Client: My target is a DUF1918 domain-containing protein from Streptomyces. What is the site like?

Consultant: It spans a helical region and neighbouring strands and loops, mixing charged and nonpolar side chains.

Client: Here is the target sequence: MAFRIGDIVVDARTGKIGQLMGREGPDVQLRPVRGGLEWDCPREAIRAPEPTELLARPAGPPAPRCAVCASIKDQRREAEAQGDVQRMSDAAARMGVHQRQAHAHM

And the starting design, a 91-residue minibinder: MKKEEILKYIKEMGSLIDKLEDQEALVDHLSEIFFLILVFFKLSKESKKELKNIVDRLDSDEQQYQAGKMGNKELKKLYKKKFEKYFKEIQ

This is the structural model for those sequences.
Amino acid sequence: MAFRIGDIVVDARTGKIGQLMGREGPDVQLRPVRGGLEWDCPREAIRAPEPTELLARPAGPPAPRCAVCASIKDQRREAEAQGDVQRMSDAAARMGVHQRQAHAHM
Amino acid sequence: MKKEEILKYIKEMGSLIDKLEDQEALVDHLSEIFFLILVFFKLSKESKKELKNIVDRLDSDEQQYQAGKMGNKELKKLYKKKFEKYFKEIQ
């Protein structure tokens, strides 16, 4: 009961900082602060972060964000700002095709 | 663009949700699905407000990475349920 969904915690086994996203049996699911794969952590291994840990970013490079996804979202935002309905739908269509080709596991 | 084509496209995008394992890609995919529904289809006042808030949350770059409230399991569970709700509403 000490921790709630959404809290920033540390996996005391590894020192890894994460956000508490869920609970499943004896484990909680932690999400890296910069995004990436969640990992399971035993409930008893989570602890409150030190103040300096709240300001720190994970060691090493962050999980890469797909540049194509980001570009397509920017295209949609630009079209939305201009009220260009056709370009809004075009950008969303490109996202669907891209997700199927690059990110979907069939 | 014809609404029938957009509707077919939304259905296809919805079927991909479970197949996306990369959280960043999943969030981007979800924001575009809900954006299409929000812009191109008639919704109740309550649904439109809720969906606008969902799109704004999913579009938040800095908050998406640092302050996300849900794990991938919960994200898929929640947003598949939301997708089914809105997809049904626009049929």

Consultant: That design has no reliable placement on the target. All structures and binding effects here are computed, not measured.

Client: What does Q66L do, in a binder loop?

Consultant: It is predicted to impair binding. Leucine replaces a polar amide with hydrocarbon, but neither version docks convincingly, so contacts cannot explain the decline.

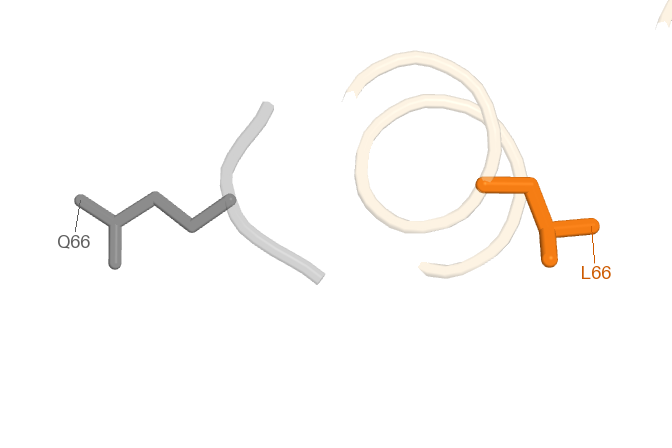
Q66L, with the old side chain gray and the new one orange; target residues, otherwise blue, are too distant to appear. In every panel, a dashed line is a polar contact in that particular model; a bond that most other predictions lack is treated as absent in the text.

Client: And H29R, in the binder's second helix?

Consultant: Predicted affinity decreases. Arginine adds length and positive charge, but the binder still has no clear placement, leaving the cause open.

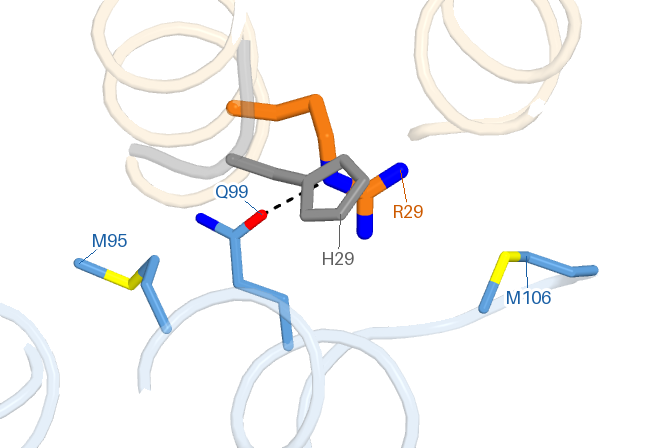
H29R with target Met95, Gln99 and Met106.

Client: What about L20I, in the loop before that helix?

Consultant: This is predicted to be advantageous, and the mutant becomes the running best. The binder now takes a defined position, with its Ile20 against target Gln99 and His103. Isoleucine branches closer to the backbone than leucine, which may suit this surface or steady the loop.

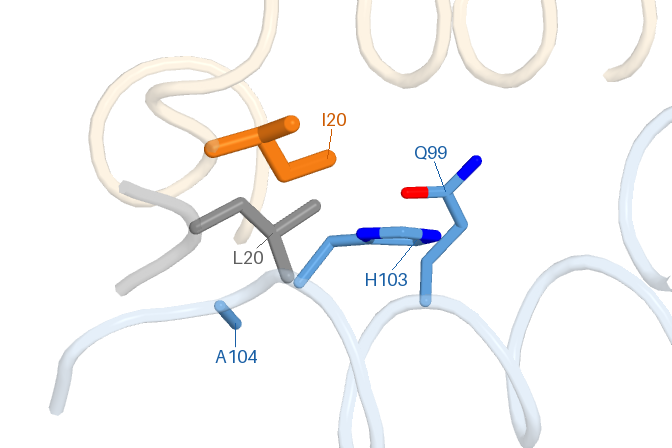
L20I with target Gln99, His103 and Ala104.

Client: How does D28E fare, in the second helix?

Consultant: Predicted affinity decreases sharply. Binder Asp28 rests against target Cys69 and forms a salt bridge with target Lys73, whereas the mutant has no dependable placement. The charge is unchanged, so glutamate's extra methylene probably puts it in the wrong spot.

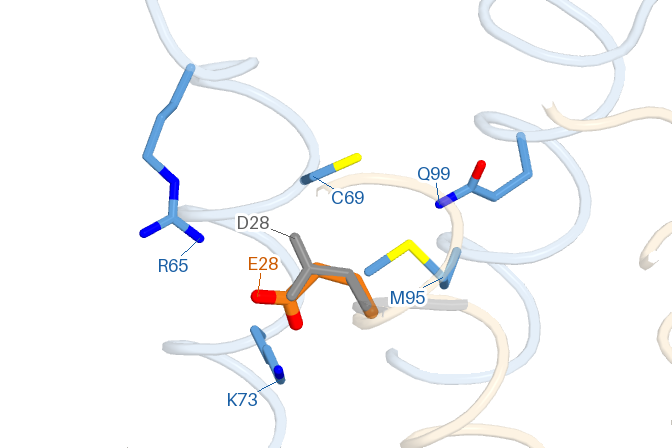
D28E with target Arg65, Cys69 and Lys73.

Client: And E32R, a turn further along?

Consultant: It is predicted to be very damaging. Binder Glu32 pairs with target Arg76 and lies against target Ala92 and Met95. With arginine the docking becomes uncertain, plausibly because attraction to Arg76 turns into repulsion.

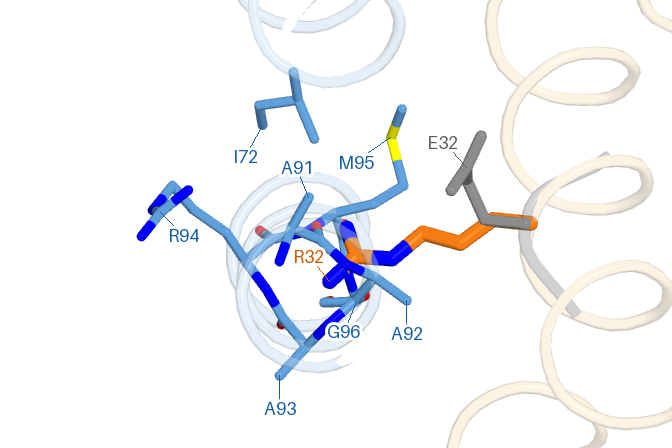
E32R with target Ile72, Ala92 and Met95.

Client: What about A25G, earlier in that helix?

Consultant: It is predicted to impair binding. Binder Ala25 touches target His103 and hydrogen-bonds through its backbone to target Gln99. Glycine removes the methyl group and tends to loosen helices, either of which could explain why the mutant lacks a clear position.

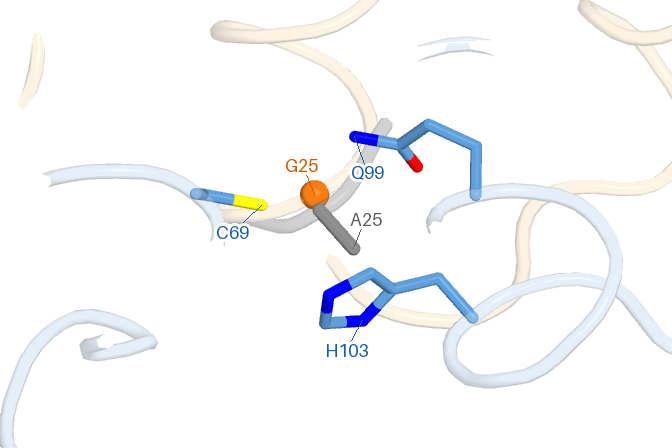
A25G with target Cys69, Gln99 and His103.

Client: And S15E, in the first helix?

Consultant: It is predicted to be tolerated, with no real gain, so the running best keeps Ser15. Neither side chain makes lasting contact with the target, which fits the indifference to added charge.

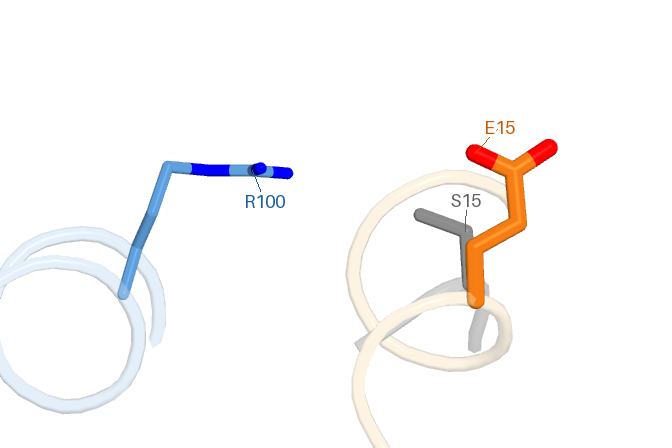
S15E with target Arg100.

Client: What does F35Q do, in the second helix?

Consultant: Predicted affinity decreases. Binder Phe35 lies against target Arg76, Glu80 and Met88, and the mutant cannot be placed reliably. A flexible amide probably substitutes poorly for a broad ring covering methionine and the hydrocarbon stems of charged residues.

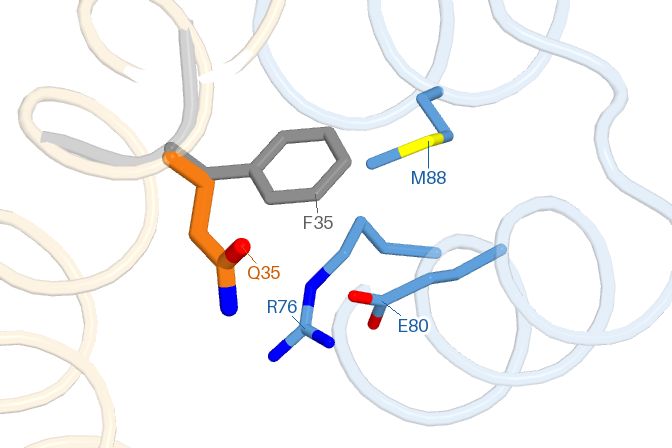
F35Q with target Arg76, Glu80 and Met88.

Client: How about E32K?

Consultant: It is predicted to impair binding severely. Binder Glu32's salt bridge to target Arg76 goes, and so does the defined docking. Lysine and arginine differ in shape yet fare alike, which points to their positive charge.

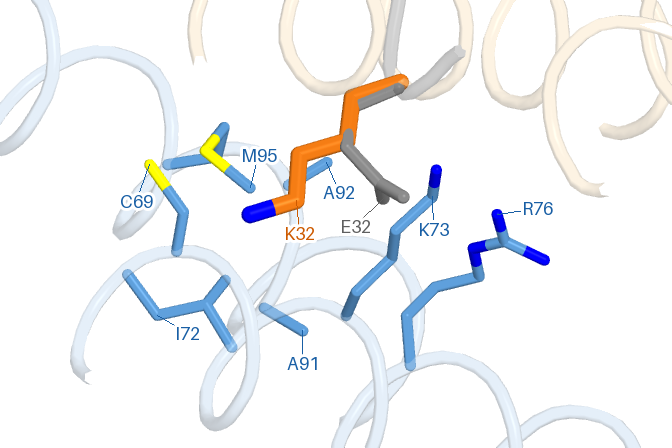
E32K with target Lys73, Arg76, Ala92 and Met95.

Client: And E24Q, near the start of the second helix?

Consultant: Predicted affinity increases greatly, and this change joins L20I in the running best. Both side chains lie against target Arg65. Binder Leu16 gains contact with target Gln99, while binder Gly68 loses a backbone hydrogen bond to target Arg31, and binder Lys73 loses a salt bridge to target Glu24. These contacts do not readily explain so large a gain, especially from removing an acid beside an arginine.

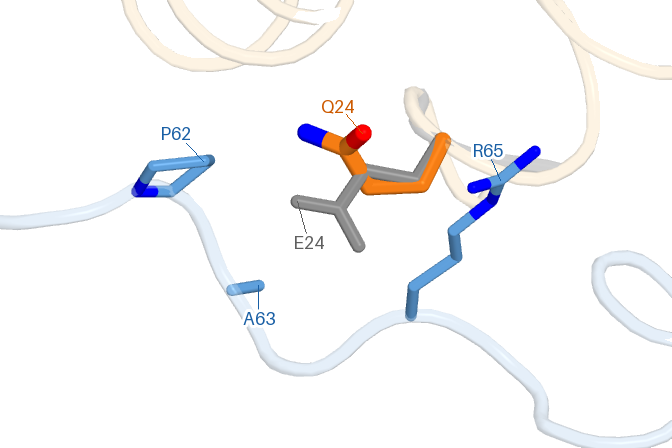
E24Q with target Pro62, Ala63 and Arg65.

Client: What does A25Q do on that background?

Consultant: It is predicted to be very damaging. Binder Gln25 keeps alanine's contacts and even adds a hydrogen bond to target His103, but binder Ile20 loses its contact with that histidine. The larger side chain may displace its neighbour. Together with the glycine result, this suggests alanine's size suits the position.

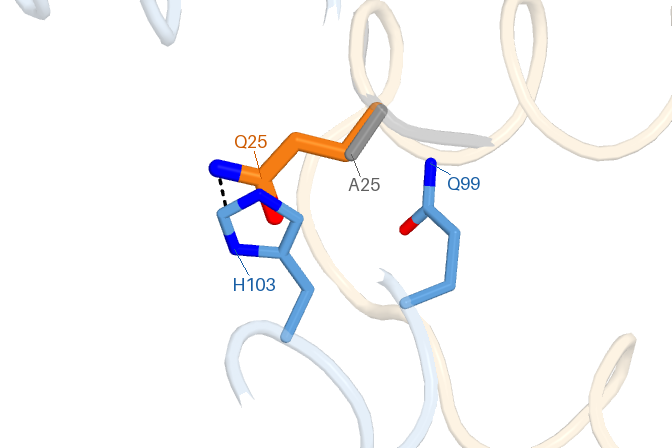
A25Q with target Gln99 and His103.

Client: And E32K, now that the binder has Gln24?

Consultant: Predicted affinity again decreases steeply. Binder Glu32's contacts with target Arg76, Ala92 and Met95 give way to an uncertain placement. The improved background evidently cannot absorb the charge reversal.

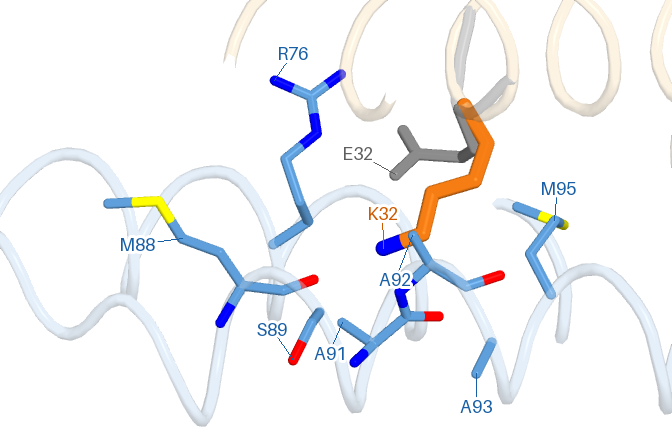
E32K with target Arg76, Met88, Ala92 and Met95.

Client: What about G71D, in a binder loop?

Consultant: It is predicted to improve binding and is carried forward. Binder Gly71 has no persistent contact, while aspartate just grazes target Arg34 and Gly35. The binder shifts, bringing its Ile6 against target Ser89 and letting its Gln24 hydrogen-bond to the backbone of target Ala63. The gain may reflect this repositioning, perhaps helped by attraction to Arg34.

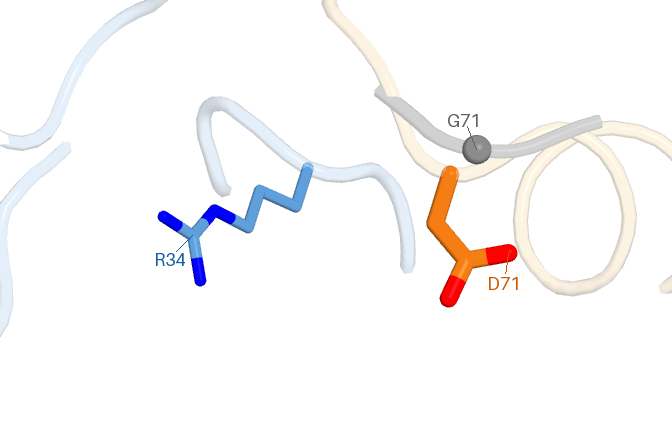
G71D with target Arg34.

Client: How does F35N fare?

Consultant: Predicted affinity decreases greatly. Asparagine keeps the ring's contact with target Arg76 but not with Glu80 or Met88. The binder moves, its Met1 and Ile6 leaving target Ser89 and its Met13 leaving target Met95, and new contacts elsewhere do not compensate. Both amides tried here suggest a need for nonpolar bulk.

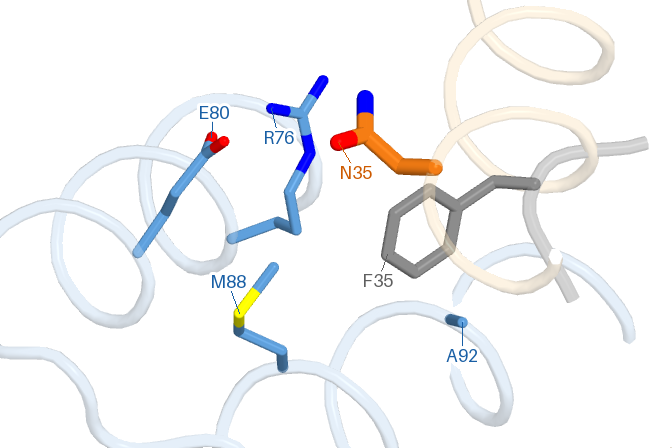
F35N with target Arg76, Glu80, Met88 and Ala92.

Client: And L75P, in the fifth helix?

Consultant: It is predicted to be advantageous and enters the running best. Binder Leu75 only brushes target Arg31, whereas proline sits against target Leu37, Glu38 and Trp39. The binder shifts, and its Gln23, Leu26 and Val27 gather on target Leu37, though its Gln24 loses a hydrogen bond to the backbone of target Arg65. Proline often disrupts helices, but here its compact ring may allow a closer fit.

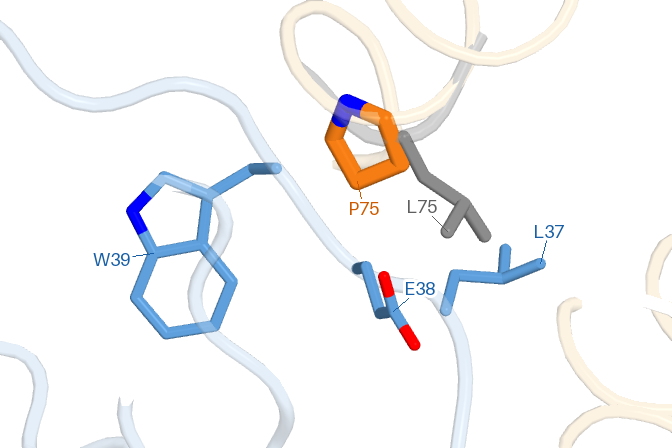
L75P with target Leu37, Glu38 and Trp39.

Client: What about M1Y, at the binder's amino terminus?

Consultant: Predicted affinity is essentially unchanged, so Met1 stays. Tyrosine trades methionine's contacts with target Ser89 and Asp90 for target Val85, apparently an even exchange. The backbone hydrogen bond to target Gln86 persists.

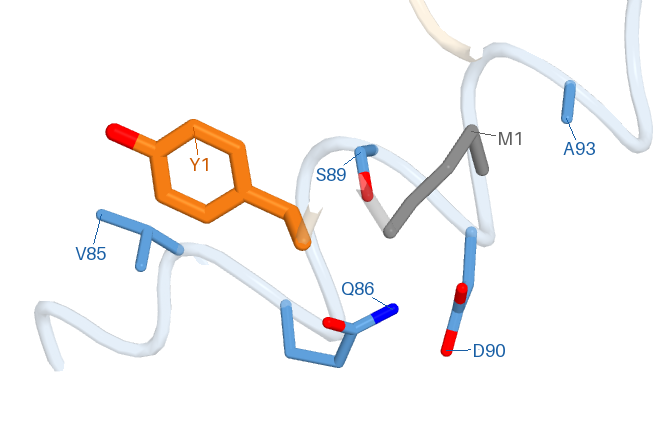
M1Y with target Val85, Gln86, Ser89 and Asp90.

Client: And Q66N?

Consultant: It is predicted to be tolerated, but is not kept. Binder Gln66 now hydrogen-bonds to the backbone of target Gly35, while the shorter asparagine only skims target Arg34 and the proline-rich stretch around Pro61. That bond seems to contribute little.

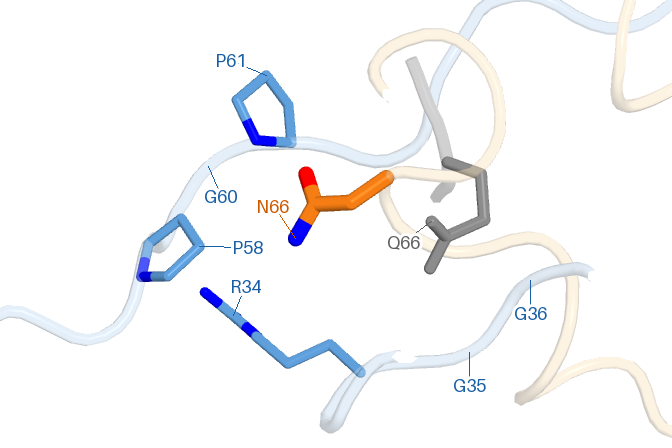
Q66N with target Arg34, Gly35, Pro58 and Pro61.

Client: What does A67S do, next door?

Consultant: Predicted binding stays about the same, and the running best keeps Ala67. Serine gives up a faint contact with target Ala63, and binder Gln63 leaves target Gly36, suggesting that both contacts are peripheral.

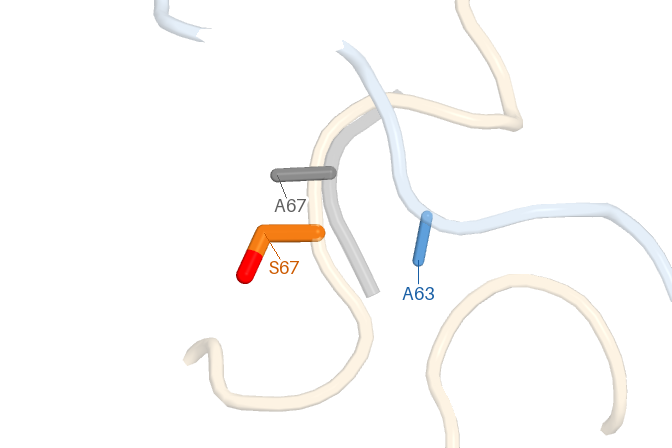
A67S with target Ala63.

Client: And D59Q, in the third helix?

Consultant: It is predicted to be very damaging. Binder Asp59 forms salt bridges with target Lys73 and Arg76, plus a backbone hydrogen bond to target Arg77. Neutral glutamine hardly engages any of them. Binder Ser31 also loses its hydrogen bond to Arg76, and binder Glu32 its packing there, so the aspartate may hold that arginine in place for other partners.

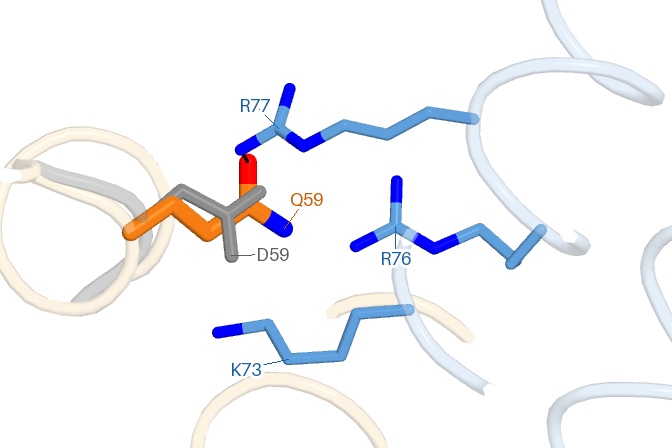
D59Q with target Lys73, Arg76 and Arg77.

Client: Which design comes out best overall?

Consultant: The one carrying L20I, E24Q, G71D and L75P. It is predicted to bind far better than the start, with a confidently modelled interface.

Its sequence is: MKKEEILKYIKEMGSLIDKIEDQQALVDHLSEIFFLILVFFKLSKESKKELKNIVDRLDSDEQQYQAGKMDNKEPKKLYKKKFEKYFKEIQ

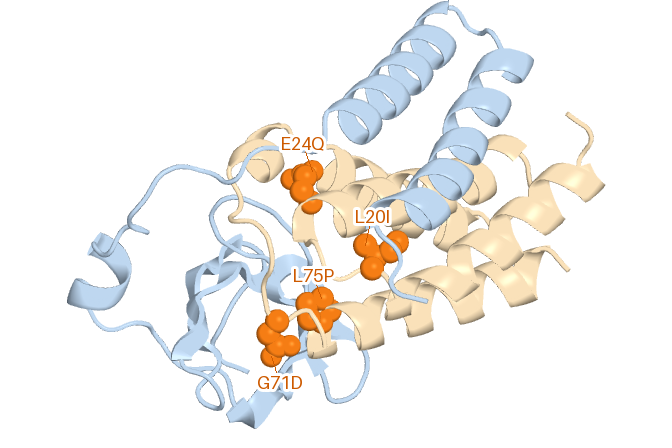
The final complex, with the target pale blue, the binder pale orange and side chains that differ from the start as orange spheres.

Client: So what does this target want from a binder?

Consultant: The predictions favor acidic side chains facing target Lys73 and Arg76: a short aspartate at binder position 28, glutamate at 32 and aspartate at 59. Beside them, they favor a large nonpolar residue such as binder Phe35 over target Met88. Near target Gln99 and His103, the binder does best with branched Ile20 and small Ala25. Neutral Gln24, acidic Asp71 and compact Pro75 suit the parts of the binder facing the target's loops, while binder positions 1, 15 and 67 accept the changes tried.

The predictions argue against positive charge at binder position 32, extra length at 28, loss of charge at 59, polar amides at 35, and either glycine or a bulkier glutamine at 25.